# Interface edits in a minibinder against a DUF3253 domain-containing protein

The target, a DUF3253 domain-containing protein from Alphaproteobacteria: MNDNNETTDPAEAPGTAESATTRDPVADAILACLAAAKPGGSASPEDVARTVAEVRRKPSDPPDLWRRYLPAVKQQAISLARAGSIQVLRKGKPVDDPAHVKGIIRYRLPA

The starting minibinder, 74 residues long: SSERRRRRIIEKLIEIAEKAEKKGDKDLAAVIRALIVELLQGRRKRAIERLARYAKKHKDNKHVKELVRIFESQ

Predicted starting complex, target first:
Amino acid sequence: MNDNNETTDPAEAPGTAESATTRDPVADAILACLAAAKPGGSASPEDVARTVAEVRRKPSDPPDLWRRYLPAVKQQAISLARAGSIQVLRKGKPVDDPAHVKGIIRYRLPA
Amino acid sequence: SSERRRRRIIEKLIEIAEKAEKKGDKDLAAVIRALIVELLQGRRKRAIERLARYAKKHKDNKHVKELVRIFESQ
């Protein structure tokens, strides 16, 4: 059952696992992109990947650079969701297993 | 007060990004979100430089002019 299992202390030790996860540039961009949405809003993997691409864009990069970041965004989103830092949504609802979700998904900050 | 001004800038950027998204301008929305990322990381100078580079390529875009004015008013 749900008994402060939601990362009460170990996950709240900010100088450890969470800090290491959030220091990844892609993970940081996911969190910032979601924070830039309106309250309660979500973002698609493409929205996040496009944002990451712009943060990292060099003059010679093609317009579709974001496609190269999409796998990394999805990998980092799974890690963040497992850590409780974001939610992976399908049909508007958080999924239990973010690594094996099929279909159209979105990301959102937890309430 | 400096923190309050940063929050107000970010709120304006969120609004413009939503407008860009509604018009289907995914490039502009992504650029604005990148500015927000850099502001949240305390990298205001990088955000200004990114906007300046984008504005050189999009001189006639009214939303881009609005973004420039937001950063200049600070």

The site combines a largely nonpolar helical patch (target A32, C33, A35 and A36) with a more polar helical stretch that includes target R50, T51, E54 and V55. Binder helix 2 lies across both, flanked by I14 from helix 1 and R50 from helix 3. All structures and binding effects are computational predictions, not experimental measurements.

## Candidate 1: I36W/L40Y

In binder helix 2, I36 rests against target A36, and L40 grazes target A32 and A35. Introduced into the starting design, I36W/L40Y is predicted to impair binding severely. No reliable binding mode emerges, perhaps because two aromatic rings crowd this alanine patch.

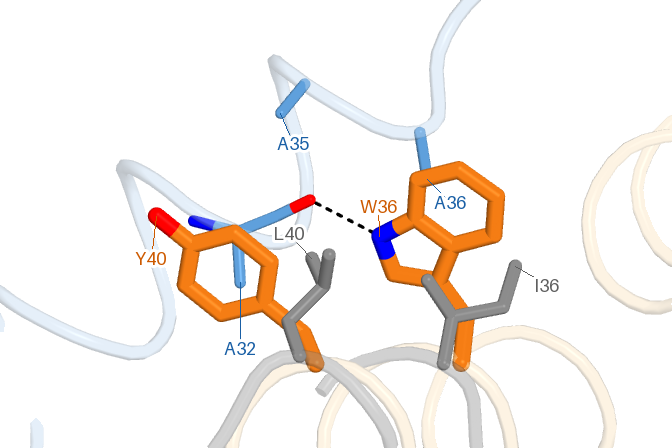
I36W/L40Y beside target A32, A35 and A36, with old side chains in gray, new ones in orange and target residues in blue. These views use one predicted model apiece and draw its polar contacts as dashes; a bond that most other predictions lack is treated as absent in the text.

## Candidate 2: K19R/R33F

Binder K19, in helix 1, has no steady target contact, while R33, in helix 2, lies against target T51. The pair produces a large predicted loss in binding. The binder cannot be placed with confidence. Since K19R is conservative, the likelier cause is a rigid ring replacing flexible arginine at the interface.

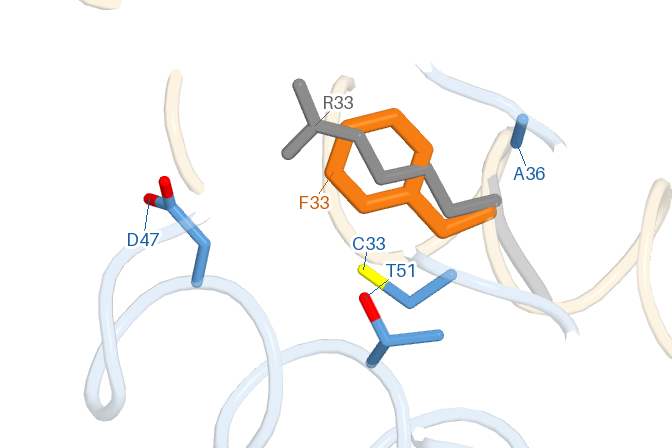
R33F near target C33, A36, D47 and T51, with the variant laid onto the earlier pose.

## Candidate 3: K26Y/V31A/L40Y

Along binder helix 2, K26 meets target R50, V31 meets target E54, and L40 skims target A32 and A35. In this variant, modelled recognition is far poorer than in the starting design. No dependable pose results. L40Y is shared with candidate 1, but losing the lysine or valine contact could matter as much.

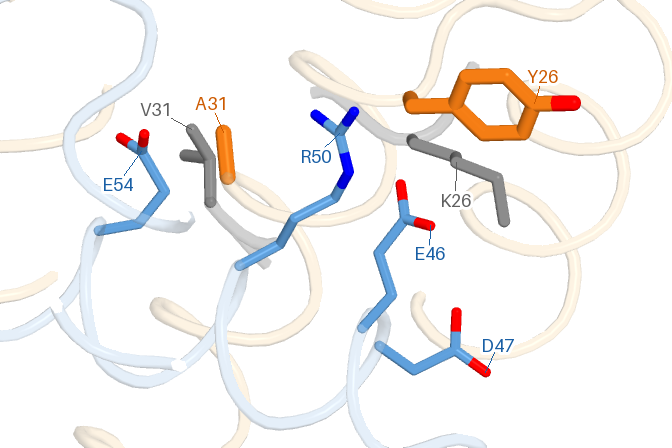
K26Y/V31A near target E46, D47, R50 and E54.

## Candidate 4: A29T/Q41A

Neither A29 nor Q41, both in binder helix 2, touches the target consistently. When introduced into this binder, A29T/Q41A improves predicted binding. The new residues make no steady contacts either, so the interface offers no direct explanation. Both edits are carried forward into the best design so far.

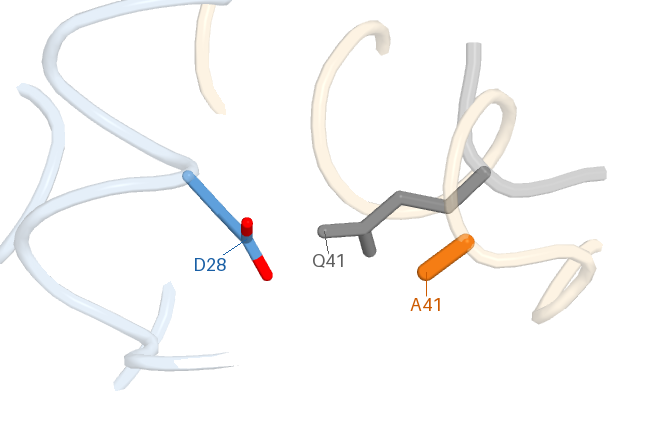
Q41A with target D28.

## Candidate 5: I14F/A34S

Binder I14 contacts target A36, and binder A34, in helix 2, sits against target E54 and V55. Introduced into the best design so far, the pair produces essentially no net change in predicted binding. F14 extends from target A36 to the A37–P39 loop, S34 keeps both partners, and binder L40 gains target A36. Serine is apparently small enough to fit, but the broader contact brings no overall benefit, and neither edit is kept.

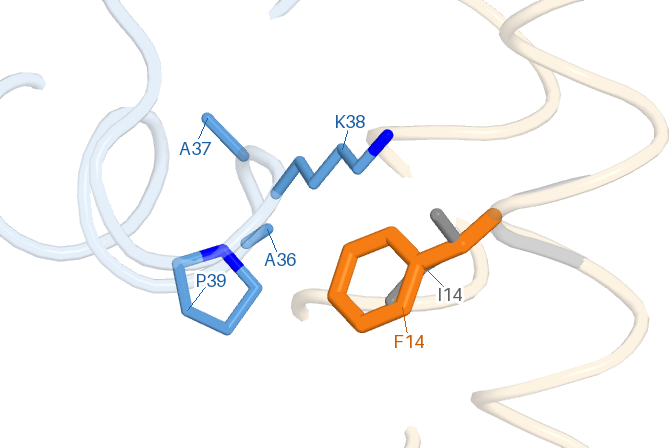
I14F beside target A36, A37, K38 and P39, with the old binder laid onto the new pose.

## Candidate 6: I14V/R43Q

Binder I14 leans on target A36, whereas R43, in a binder loop, has no regular partner on the target. In the I14V/R43Q variant, predicted recognition is much poorer than in the best design so far. V14 only grazes target A36, and Q43 stays clear. Valine, one carbon shorter, probably lacks the reach needed, although the lost charge may contribute.

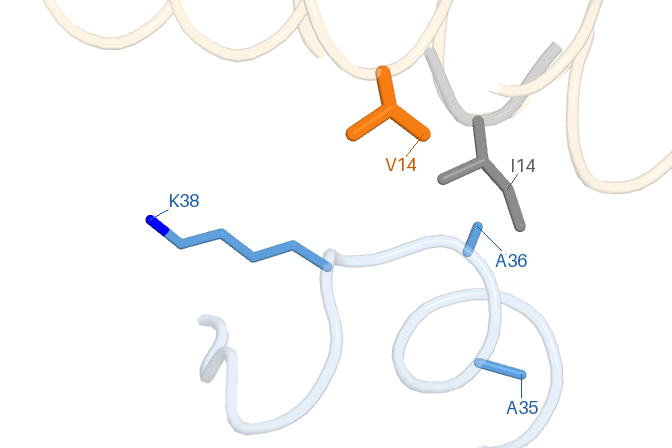
I14V near target A35, A36 and K38.

## Candidate 7: I36A/R46W/R50H

Binder I36 now only brushes target A36, and R46, in helix 3, brushes target V55. Binder R50 lies against V55 and hydrogen-bonds to the backbone of target E54 and V55. Together, the edits have little effect on modelled binding. The pose shifts: binder A36 and W46 remain marginal, H50 contacts target E54 without the backbone bonds, and binder L40 settles against target A32. The rearrangement may offset the lost bonds. The edits are not retained.

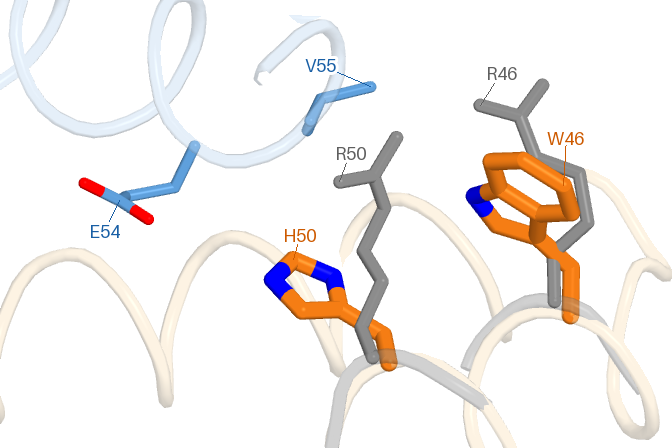
R50H and R46W near target E54 and V55, with the old binder laid onto the new pose.

## Candidate 8: A30Y/A34I/R46Y

In binder helix 2, A30 lies against target R50 and A34 against target E54 and V55, while binder R46 skims V55. Introduced into the best design so far, the three edits produce a large computed loss in binding. No convincing complex forms. The two alanines probably allow a close approach between helices that bulkier residues obstruct.

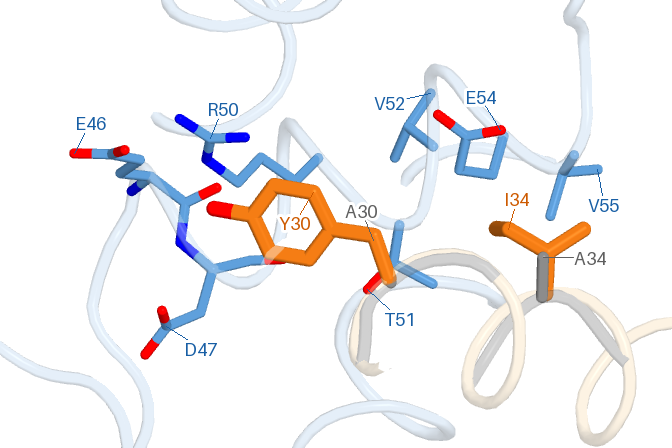
A30Y/A34I near target R50, T51, E54 and V55, with the variant laid onto the earlier pose.

## Candidate 9: A30G/R50H

Binder A30 contacts target R50, and binder R50 bonds to the backbone of target E54 and V55. In this variant, recognition is predicted to be far poorer. G30 only grazes target R50, T51 and E54, while H50 touches and hydrogen-bonds to E54 but loses V55. Because candidate 7 accommodates R50H, suspicion falls on glycine, which removes a methyl contact and favors helices less, though the histidine's effect may depend on context.

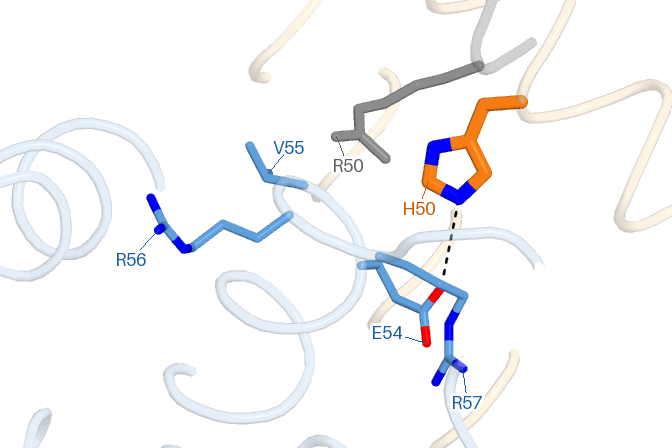
R50H beside target E54, V55, R56 and R57.

## Candidate 10: A34V/E38S

Binder A34 sits against target E54 and V55, and E38, one turn along helix 2, lightly touches V55. When introduced into this binder, A34V/E38S sharply impairs predicted binding. The pose becomes uncertain. As in candidate 8, a β-branched residue may be too wide for binder position 34, though E38S is not tested separately.

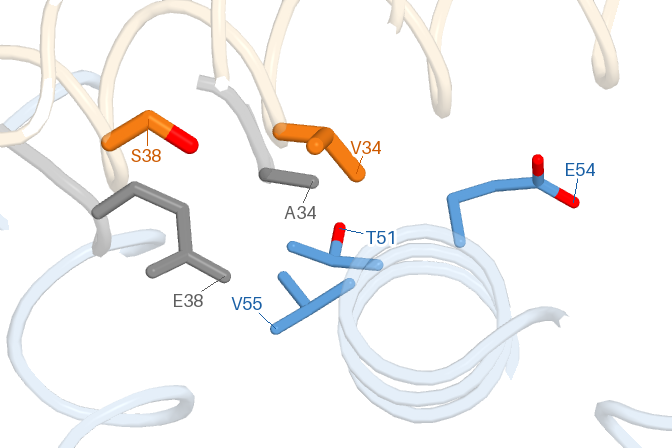
A34V/E38S near target T51, E54 and V55.

## Candidate 11: R46E/R50Y

In binder helix 3, R46 brushes target V55, and R50 bonds to the backbone of target E54 and V55. The pair produces a large loss in modelled binding. The binder shifts, leaving E46 without a steady partner and Y50 grazing target T22 instead. Tyrosine cannot match arginine's several hydrogen-bond donors, and removing two positive charges near target E54 may add to the loss.

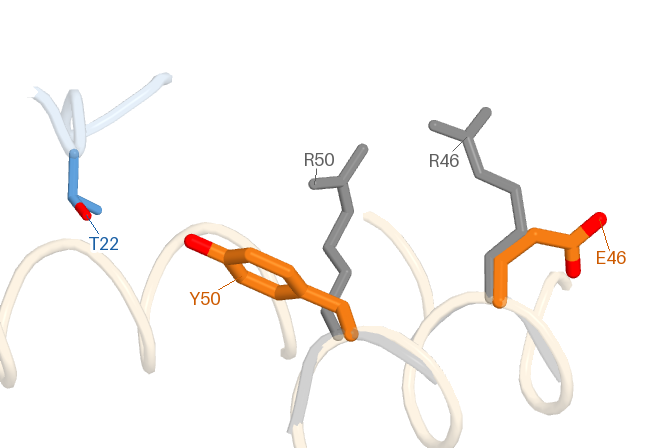
R50Y and R46E with target T22, the old binder being laid onto the new pose.

## Candidate 12: A34L/R53M

Binder A34 contacts target E54 and V55, and R53, in binder helix 3, grazes target R57. In the A34L/R53M variant, computed recognition is far poorer than in the best design so far. No reliable placement is found. Leucine is not β-branched, which suggests that size itself is the problem at binder position 34.

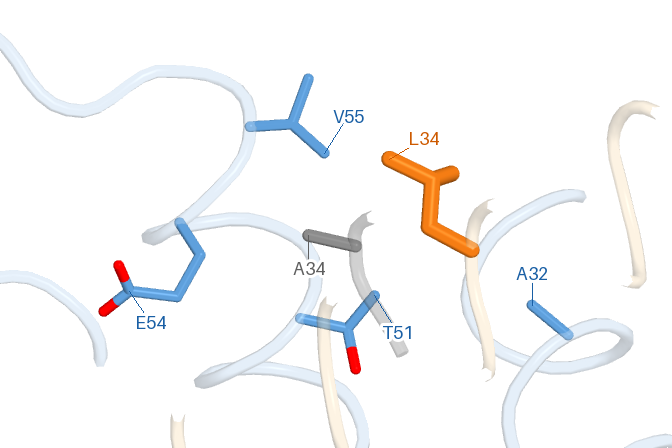
A34L near target A32, T51, E54 and V55.

## Candidate 13: R33I/L40K

Binder R33 lies against target C33 and T51, and binder L40 skims target A32. Together, the edits are predicted to impair binding severely. I33 contacts target A32, C33, A36 and T51, but K40 only brushes target A35 and the pose shifts. Binder K26 loses a salt bridge to target E46, and binder V37 loses target A32. A lysine beside the alanine patch may outweigh the isoleucine's added contacts.

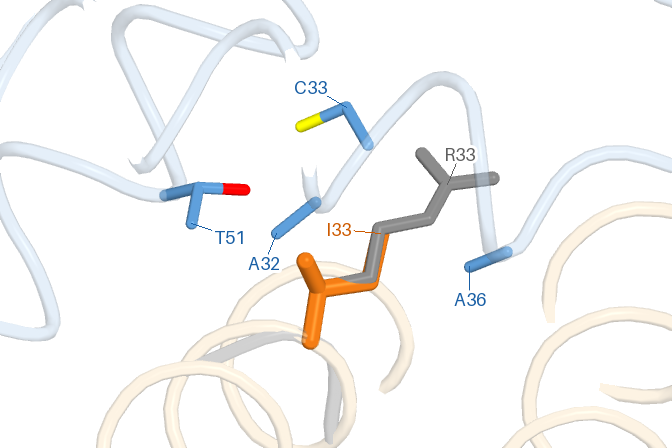
R33I beside target A32, C33, A36 and T51, with the old binder laid onto the new pose.

## Candidate 14: R33A/K65Q/Q74N

Binder R33 meets target C33 and T51, while K65 in helix 4 and the terminal Q74 have no steady target contacts. Introduced into the best design so far, these edits produce a large predicted loss in binding. The complex is no longer well defined. R33A, the only interface edit, probably leaves too little side chain to reach across the site.

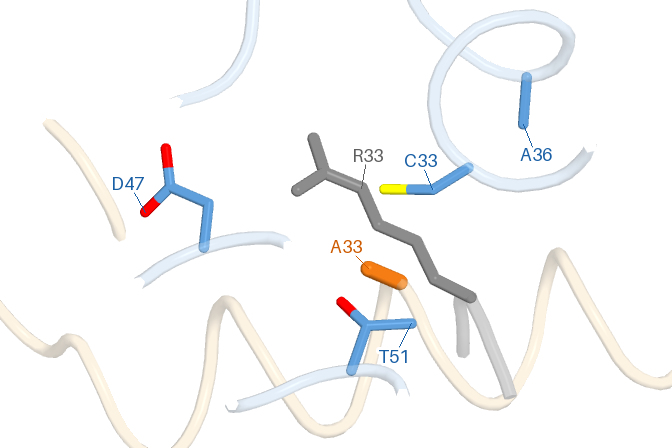
R33A near target C33, A36, D47 and T51.

## Candidate 15: I14E/V31L/R50Y

Binder I14 contacts target A36, binder V31 contacts target E54, and binder R50 bonds to the backbone of E54 and V55. In this variant, expected recognition is much poorer. E14 loses steady contact and L31 only skims E54, while Y50 keeps the contact and backbone bond with V55 alone. A carboxylate is a poor partner for alanine, but all three positions give up something, so the loss may be shared.

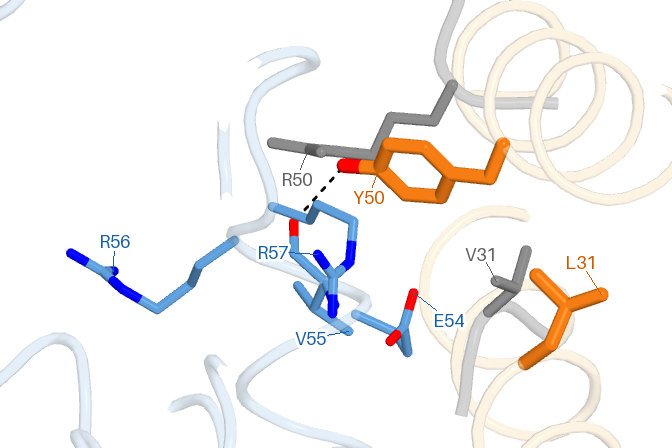
R50Y and V31L near target E54, V55, R56 and R57.

## Candidate 16: E18R/R33I/L40S

Binder E18, in helix 1, grazes target K38. Binder R33 rests on target C33 and T51, and binder L40 brushes target A32. When introduced into this binder, E18R/R33I/L40S improves predicted binding.

R18 hydrogen-bonds to the backbone of target A36 and A37, where a helix ends and carbonyls are likely to be exposed. I33 spans target A32, C33, A36 and T51, a surface suited to a nonpolar side chain, and S40 makes no steady contact. Binder R50 adds a backbone bond to target R57, while binder V37 loses target A32. Since I33 has the same partners in candidate 13, the difference likely lies with R18, serine rather than lysine at position 40, or both. All three edits are carried forward.

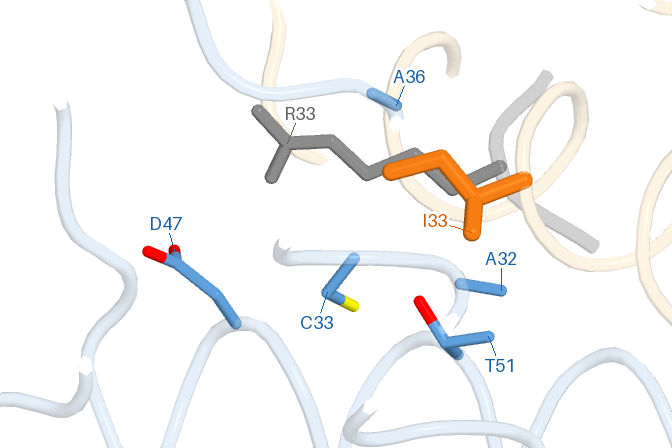
R33I beside target A32, C33, A36, D47 and T51.

## Candidate 17: I33A/K57R

Binder I33 bridges target A32, C33, A36 and T51, while K57, in binder helix 3, has no steady target contact. Introduced into the best design so far, the pair produces a large computed loss in binding. A33 retains only target T51, and binder R57 stays clear. Binder R18 loses its bond to target A36 and binder K26 loses target R50, although R18 gains target P39 and binder I36 gains target A32. As in candidate 14, alanine seems too small here.

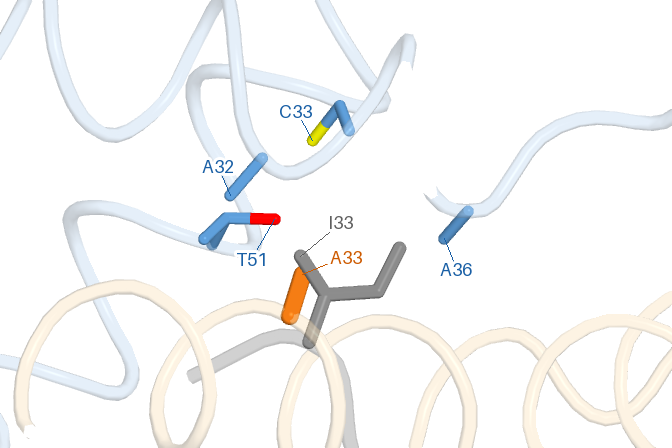
I33A near target A32, C33, A36 and T51.

## Candidate 18: A34Q/R46D/R50P

Binder A34 sits against target E54 and V55, binder R46 skims V55, and binder R50 bonds to the backbone of target E54, V55 and R57. In this variant, predicted recognition is far poorer than in the best design so far. No credible pose remains. Glutamine probably crowds position 34, while proline removes the hydrogen-bond donors and may distort helix 3.

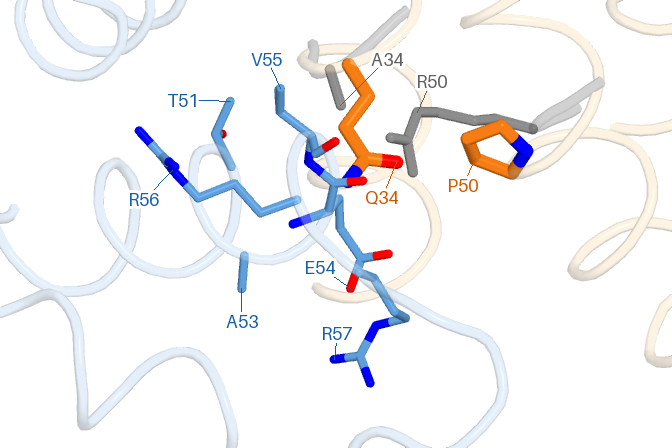
A34Q and R50P near target T51, E54, V55 and R57, with the variant laid onto the earlier pose.

## The final design and the target's preferences

Candidate 16 is the best design overall, carrying E18R/A29T/R33I/L40S/Q41A. Its interface is confidently modelled, and its predicted binding is far better than that of the starting design.

The final sequence: SSERRRRRIIEKLIEIARKAEKKGDKDLTAVIIALIVELSAGRRKRAIERLARYAKKHKDNKHVKELVRIFESQ

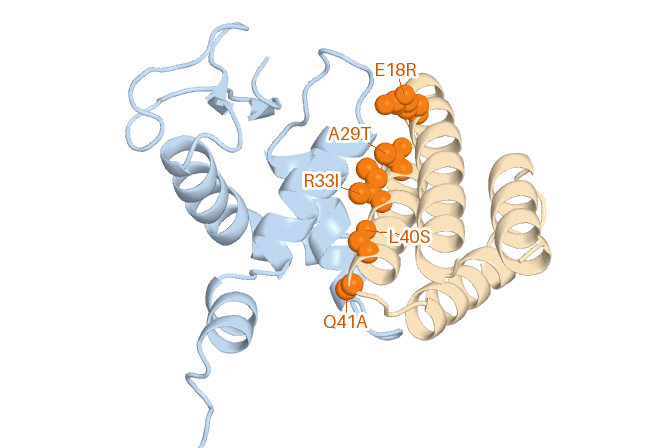
The whole final complex, with the target in pale blue, the binder in pale orange and side chains that differ from the start as orange spheres.

The predictions favor a close-fitting, mostly nonpolar face on binder helix 2. Isoleucine at binder position 33 spans target A32, C33, A36 and T51. Binder A30 and A34 let the helix approach target R50, E54 and V55, with support from binder K26, V31 and V37. Binder position 14 appears to need a nonpolar side chain at least as large as isoleucine to reach target A36. On either side, binder R18 bonds to the backbone of target A36 and A37, and binder R50 to that of target E54, V55 and R57.

The predictions disfavor anything larger than serine at binder position 34, alanine or phenylalanine at 33, glycine or tyrosine at 30, valine or glutamate at 14, tyrosine or lysine at 40, and tyrosine or proline at 50. Every candidate combines edits, so these preferences remain inferences.